The target is a DUF448 domain-containing protein from Auritidibacter.

Target sequence: MGSRLPVRTCIGCRAQQETPNLVRCACDMTADTRFVVVDWQRKLPGRGAWIHPNTQCVRRAVKSGAFHRAFRTRVNAESLRAVEAEFSKVLGELNQGQESGSKI

Starting minibinder: HFMTEKEREEEEVFRRSALLIIEVIIEALEESSDPEAKEGIKELRKLQRQVKNKEITYKEAYKKLDKIYKKVEKFLQ

Co-folded model of the target and the binder:
């Protein structure tokens, strides 16, 4: 039985997932330097790349050139490291709110 | 013209990403002792402050980032 939600393939681990389990990345195709950004709310125009929001999947995608393939252009390497850092920061914020800030 | 909700959400996404990209580049440049890399760090920290303080739009921020990046990319690996 199929899902009610769209299914995408994680460009890191290649697993198929319903889109709530993945994060969309976007790229501003008008800039000379192709900076990749995380589109948490899925509001940015253009081509998207879908990935699990963890550092393992980002590192796999970087090593395999999956971001370049998904966007069909050479993308900025430092922005990909920033994507990894953003996932680490967001996960840390969720854990912090869950572990340190159970403010009831 | 005031910003629509879509434009505000777009601004927030790009601003957050710009701050992280800037910090990644600064950290990489800190490994170089070249004066040009040190000047690039100063430019990036100024841009970082402007983005944090919402003194410029995200479009302006990415234009400035692109210019700085092209000057310093030779120090990045």
């Amino acid at each position: 039985m199929g899902s009610r939600l769209p299914v995408r393939t994680c460009i890191g681990c290649r697993a198929q997932q319903e889109t709530p389990n993945l994060v969309r990345c976007a790229c501003d195709m008008t800039a000379d330097t192709r900076f990749v950004v995380v589109d948490w709310q899925r509001k940015l125009p253009g081509r998207g790349a879908w990935i699990h929001p963890n550092t393992q999947c980002v590192r796999r995608a970087v090593k395999s050139g999956a971001f370049h393939r998904a966007f069909r252009t050479r993308v900025n390497a430092e922005s990909l490291r920033a994507v990894e850092a953003e996932f680490s920061k967001v996960l840390g914020e969720l854990n912090q709110g869950q572990e340190s800030g159970s403010k009831i | 013209h005031f910003m629509t909700e879509k434009e505000r959400e777009e601004e927030e996404v790009f601003r957050r990403s710009a701050l992280l990209i800037i910090e990644v580049i600064i950290e990489a440049l800190e490994e170089s002792s070249d004066p040009e890399a040190k000047e690039g760090i100063k430019e990036l920290r100024k841009l970082q402050r402007q983005v944090k303080n919402k003194e410029i739009t995200y479009k302006e921020a990415y234009k400035k980032l692109d210019k700085i990046y092209k000057k310093v990319e030779k120090f990045l690996q």

All structures and binding effects here are computed predictions, not experimental findings.

## Round 1

Problem: How would L20I/I25V/Y69F change the binder's predicted interaction with the target?

Solution: It would weaken it. In the binder's first helix, I20 keeps target E86 and adds A82, while V25 still meets target E78. In the third helix, F69 lacks the hydroxyl that hydrogen-bonds to target N76 and E78, a plausible cost. The starting design remains the template, the best so far.

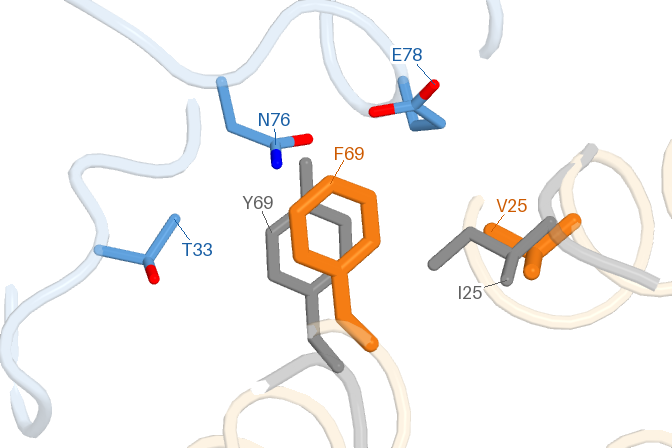
Y69F and I25V near target N76 and E78, with old side chains gray, new ones orange and target residues blue. Each close-up shows one of several predicted models, with close polar atoms joined by dashes; the description keeps to bonds found in a majority of the models.

## Round 2

Problem: In the model, does E9S/I21A tighten or loosen the complex?

Solution: It loosens it greatly, leaving no reliable binding arrangement. In the template's first helix, E9 only grazes target K43, whereas I21 rests against target F35, S79 and A82. Losing that hydrophobic bulk is the likelier cause.

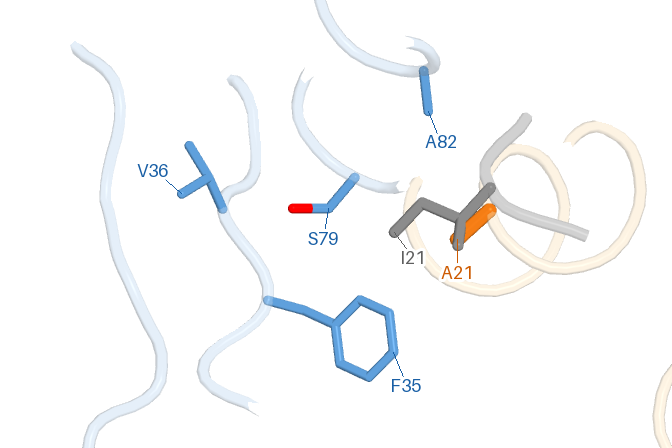
I21A beside target F35, S79 and A82.

## Round 3

Problem: Would K6R/D66M hurt how the binder sticks?

Solution: Yes, it is predicted to hurt badly. Binder position 6 stays marginal. In the third helix, M66 touches target T33 but loses aspartate's hydrogen bonds to it, and binder K70 loses its salt bridge to target D32. These losses apparently outweigh removing a negative charge near D32.

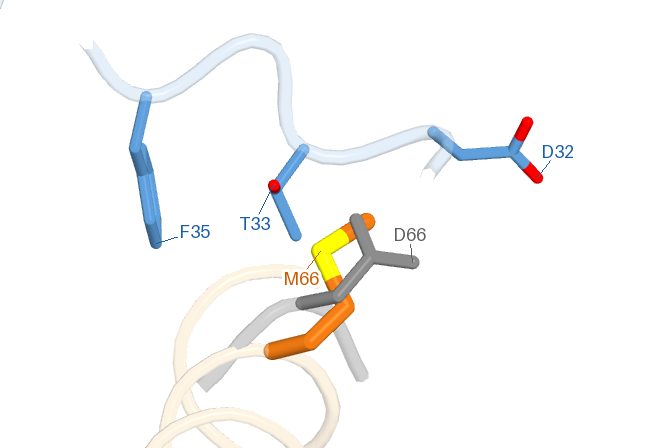
D66M beside target D32, T33 and F35.

## Round 4

Problem: Does E10I/F14Y push predicted affinity up or down?

Solution: Up, and this becomes the template. In the first helix, I10 offers target L44 a hydrophobic partner in place of a charged one. Y14 keeps phenylalanine's contacts with target V37 and L44 and also reaches D28. Either replacement could contribute.

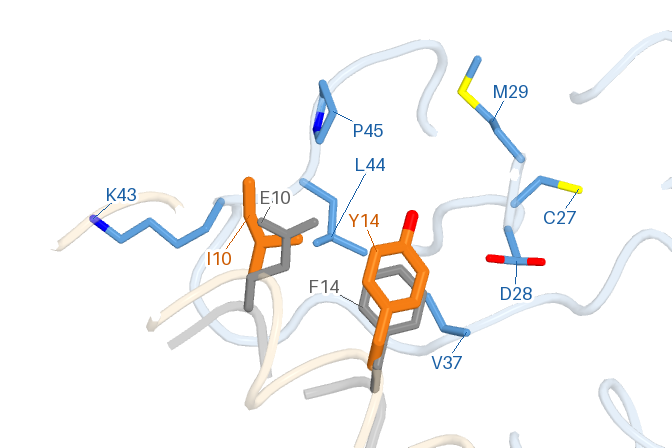
F14Y and E10I near target D28, V37 and L44.

## Round 5

Problem: How would I21S/K59R/D66R change the modelled interaction?

Solution: It would weaken it severely, and the template stays. With no trustworthy complex, new contacts cannot be read. Polar S21 seems a poor substitute for isoleucine against target F35, though R66 also displaces the aspartate bonded to target T33. The original K59 hardly reaches target T30.

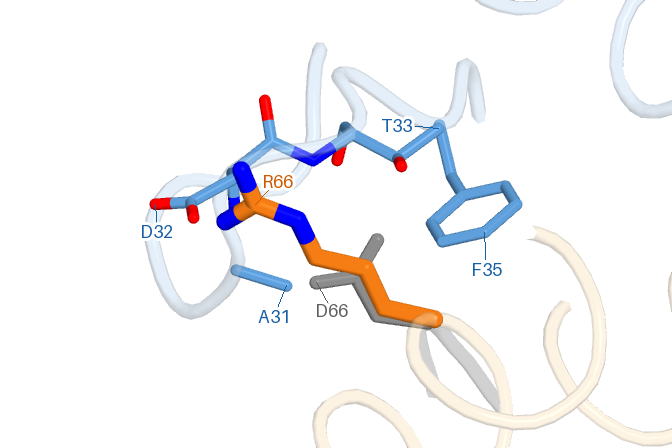
D66R, laid onto the template's pose, near target D32 and T33.

## Round 6

Problem: In the model, does E9F/R16E/I21V tighten or loosen the complex?

Solution: It loosens it. Binder F9 touches target Q41 and K43 but gives up the template's salt bridge to K43. E16 loses arginine's faint contact with target W40 and E86, while the smaller V21 retains target F35 and S79. Binder D66 also loses its bond to the target T33 backbone, so several causes are possible.

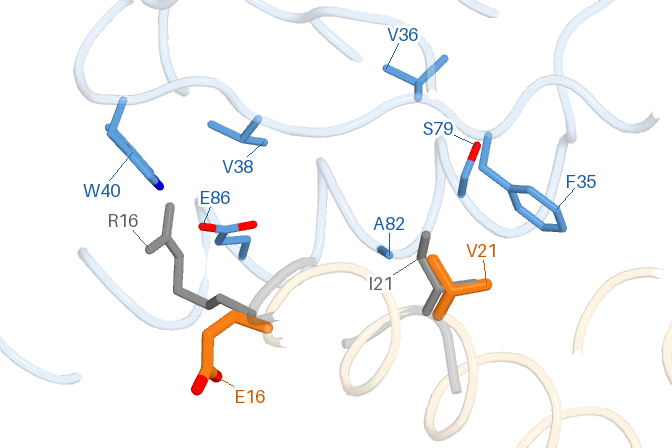
I21V and R16E near target F35, W40, S79 and E86.

## Round 7

Problem: Would I10V/I25N/Q77N hurt binding?

Solution: Yes, it is predicted to hurt greatly. Binder V10 keeps target L44 and adds P45, and position 77 at the tail stays out of contact. Polar N25, however, leaves target E78, and neighboring V24 loses target E78 and A82, suggesting that this end of the first helix needs nonpolar packing.

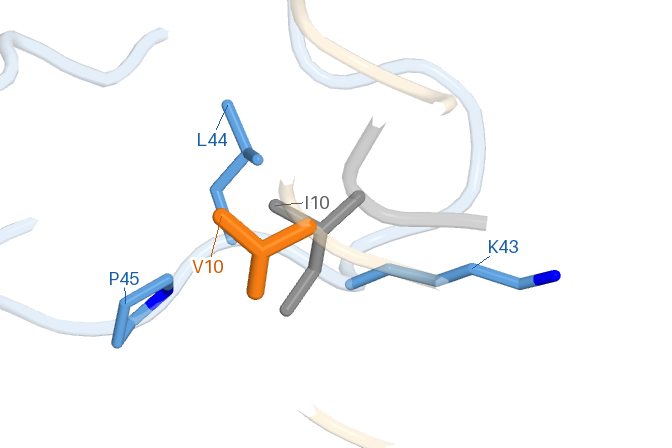
I10V beside target K43, L44 and P45.

## Round 8

Problem: Does E9R/R16K/D66R move predicted affinity up or down?

Solution: Far down. Binder R66 gains a salt bridge to target D28 and still bonds to T33, though no longer to its backbone. Meanwhile, binder Y14 loses D28, K16 makes no lasting contact, and R9 turns attraction to target K43 into likely repulsion. A new salt bridge need not rescue a design.

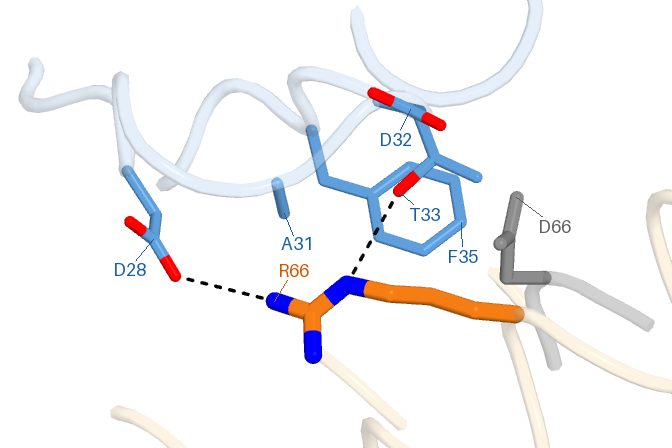
D66R among target D28, A31, T33 and F35.

## Round 9

Problem: How would K6Y/S17P/V24S change the predicted interaction?

Solution: It would weaken it sharply. Binder Y6 remains peripheral. S24 bonds to the target E78 backbone but loses valine's packing against R81 and A82. P17 still touches target V37, yet proline may distort the first helix, which could explain why binder Y14 loses target D28 and V37.

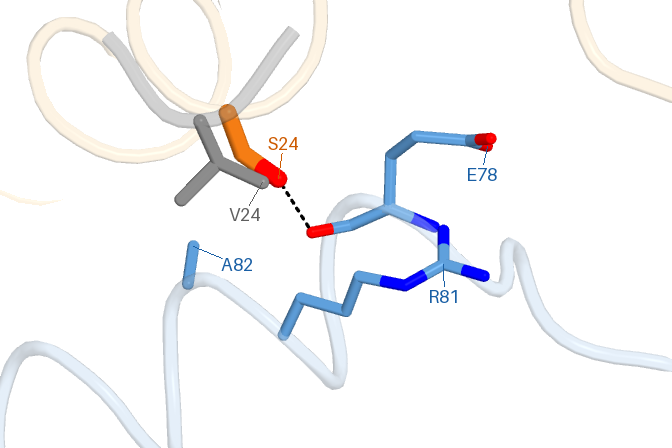
V24S beside target E78, R81 and A82.

## Round 10

Problem: In the model, does L65E/D66Y/K70R tighten or loosen the complex?

Solution: It loosens it greatly. In the binder's third helix, E65 sets a charge against hydrophobic target F35, Y66 touches target T33 without hydrogen bonding, and R70 fails to keep the salt bridge to target D32. Each could be costly.

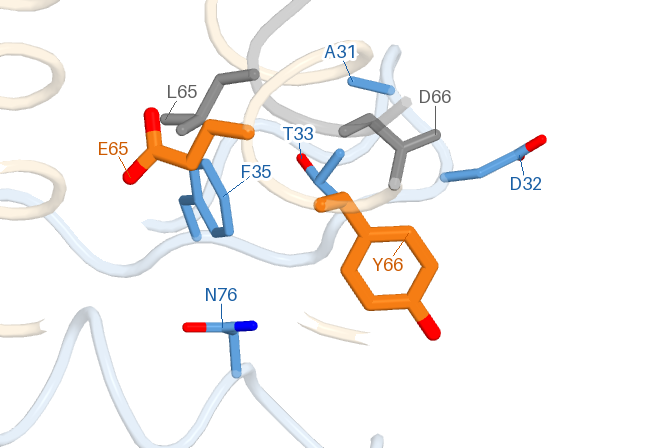
D66Y and L65E near target D32, T33 and F35.

## Round 11

Problem: Would Y14E/I25A/K63E hurt the binder's hold?

Solution: Yes, a large loss is predicted. Binder E14 abandons the ring's packing against target V37 and L44 and brings like charge near D28, probably a double penalty. A25 scarcely reaches target E78, and E63 loses a faint contact with target T30.

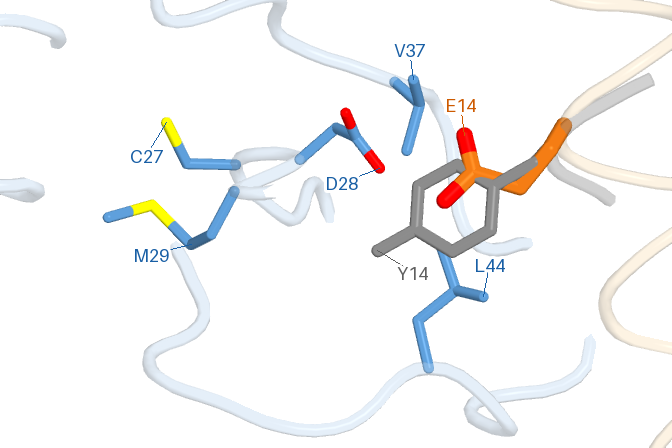
Y14E beside target D28, V37 and L44.

## Round 12

Problem: Does R15M/L20M/Q48E push predicted affinity up or down?

Solution: Up, giving a new template. The longer binder M20 reaches target A85 as well as E86. M15 and second-helix E48 make no lasting target contact. Elsewhere, binder V13 meets target D39, S17 bonds to the target V38 backbone, and Y62 meets target V37. Better overall seating may explain the gain.

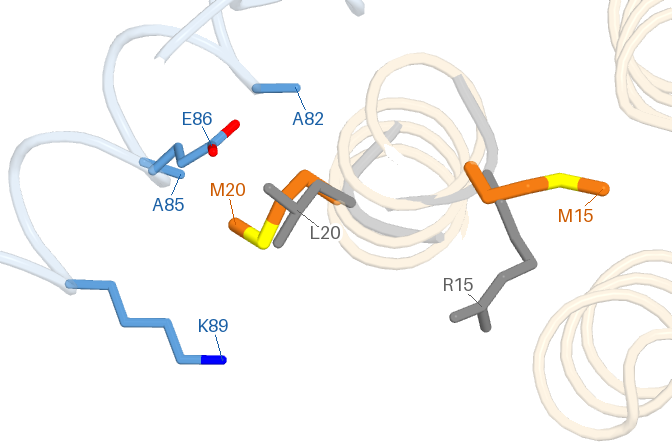
L20M and R15M with target A82, A85 and E86.

## Round 13

Problem: How would Y14W/I25T/L65A change the modelled interaction?

Solution: It would weaken it greatly, leaving the template in place. Binder W14 keeps tyrosine's partners and adds target C27, but T25 loses target E78 and A65 loses target F35. The binder shifts position, perhaps because of the larger ring, the smaller hydrophobic supports, or both.

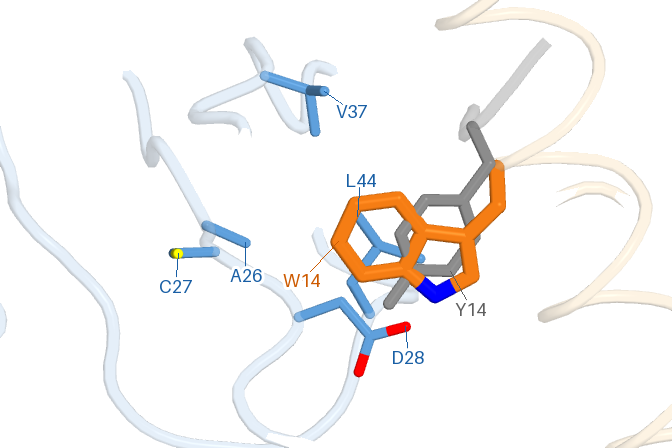
W14 from the Y14W replacement beside target C27, D28, V37 and L44.

## Round 14

Problem: In the model, does Y14H/I21V/I25M tighten or loosen the complex?

Solution: It loosens it. Binder H14 and M25 keep their predecessors' partners, but the shorter V21 loses target F35. The contacts that binder V13, S17 and Y62 gained in round 12 also disappear, suggesting a poorer fit.

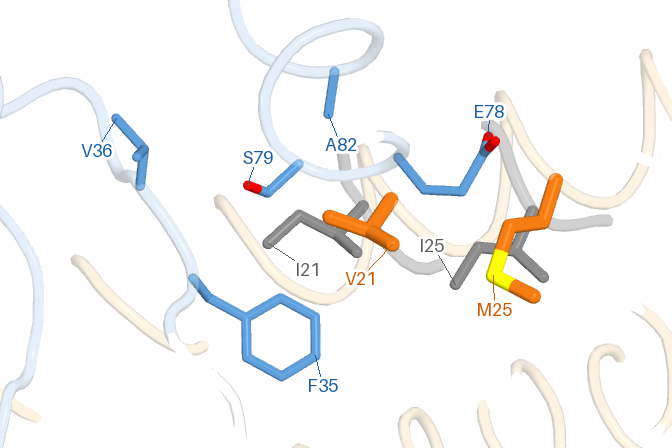
I21V and I25M near target F35, E78, S79 and A82.

## Round 15

Problem: Would S17G/M20N/D66S hurt binding?

Solution: No, it is predicted to help, and it becomes the template. Binder S66 keeps the hydrogen bonds to target T33 without a negative charge beside D32. N20 trades packing on target A85 and E86 for a hydrogen bond to E86, while G17 loses the bond to target V38. Relieved repulsion is plausible, but no replacement is tested alone.

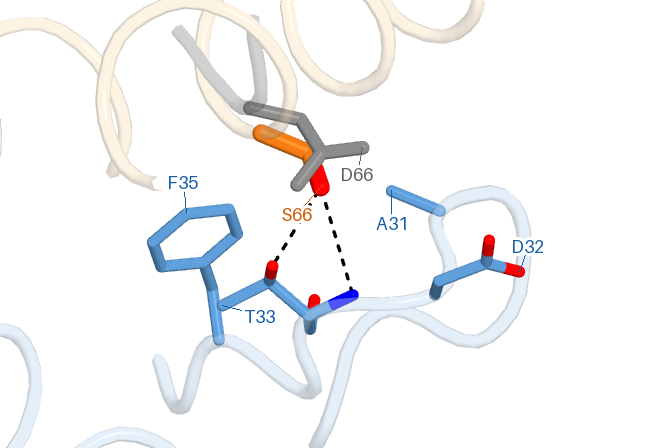
D66S beside target D32 and T33.

## Round 16

Problem: Does I10D/V24T/Y69D move predicted affinity up or down?

Solution: Down, so the template stays. Binder D10 keeps target L44 but loses P45, and T24 retains target R81 and A82. D69 bonds to target N76 but gives up tyrosine's packing and its bond to E78. Short acids seem poor substitutes for these larger side chains.

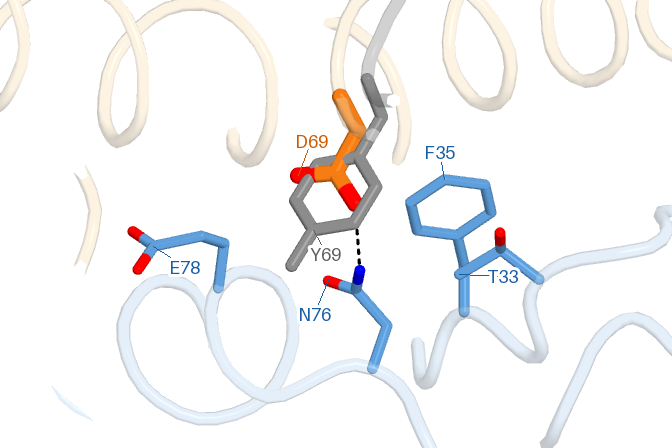
Y69D near target T33, N76 and E78.

## Round 17

Problem: How would R16W/Q77P change the predicted interaction?

Solution: It likely wouldn't change it, and the template is kept. Binder W16 exchanges arginine's salt bridge to target E86 for a hydrogen bond, which may compensate. P77 only brushes target E78 and R81.

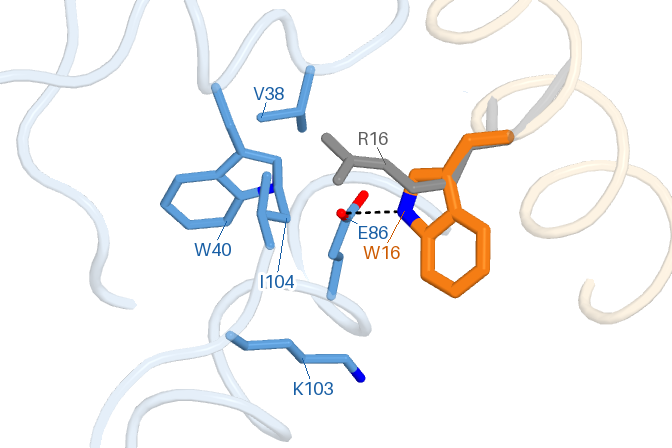
R16W near target W40 and E86.

## Round 18

Problem: In the model, does I10N/R16F/K70F tighten or loosen the complex?

Solution: It loosens it greatly. Binder N10 loses target P45. F16 touches target E86 and F70 touches target T33, but the salt bridges to E86 and D32 vanish, as does binder S66's bond to the T33 backbone. Ring packing apparently cannot repay these losses.

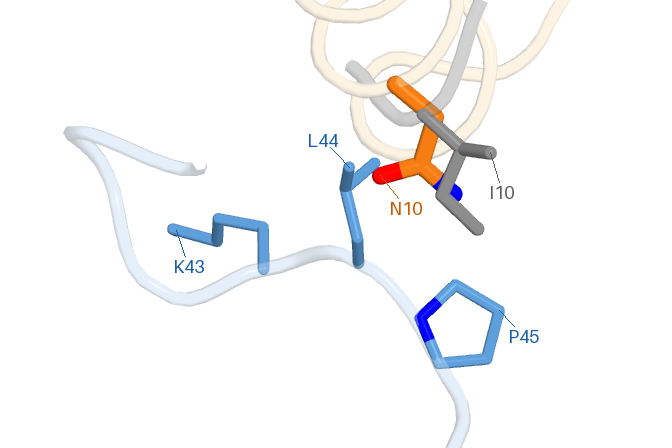
I10N beside target L44 and P45.

## Round 19

Problem: Would V13D/Y69I hurt binding?

Solution: Yes, it is predicted to hurt. In the first helix, D13 replaces packing against target D39 with likely repulsion. Binder I69 touches target F35 but loses tyrosine's contacts with T33, N76 and E78, including the hydrogen bond.

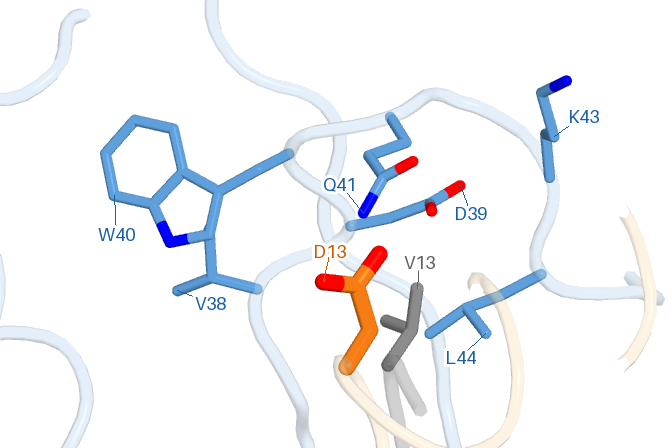
V13D near target D39 and L44.

## What the target wants

The best design is the round 15 template, carrying E10I/F14Y/R15M/S17G/L20N/Q48E/D66S. It is predicted to bind far better than the start, with a confidently modelled interface.

Final sequence: HFMTEKEREIEEVYMRGALNIIEVIIEALEESSDPEAKEGIKELRKLERQVKNKEITYKEAYKKLSKIYKKVEKFLQ

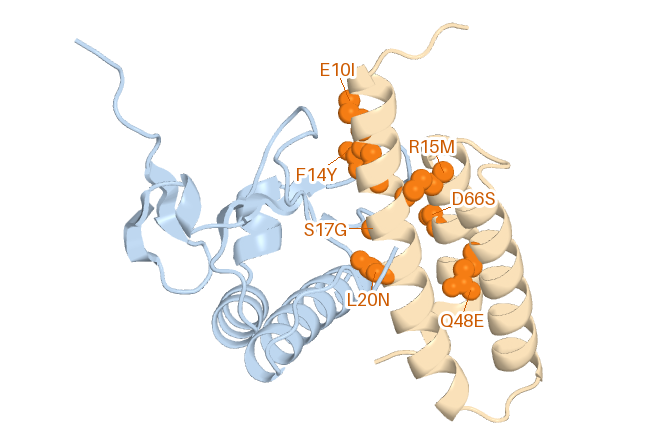
The final complex, with the target pale blue, the binder pale orange and replaced side chains as orange spheres.

The predictions favor hydrophobic packing along the binder's first helix: I10 and V13 against target L44, the Y14 ring against target V37 and L44, I21 against target F35, V24 against target R81 and A82, and I25 against target E78. From the third helix, Y62 and L65 also cover target F35.

Around this packing, they favor matched polar partners: binder E9 for target K43, K70 for target D32, a small neutral S66 for target T33, and Y69, with ring and hydroxyl, for target E78. Binder R16 and N20 engage target E86, though tryptophan appears tolerable at 16.

They disfavor shrinking binder positions 21, 25 or 65, bulky residues at 66, proline within the first helix, and like charges facing target D28, D39 or K43. Because replacements always come in groups, these single-position preferences remain inferences.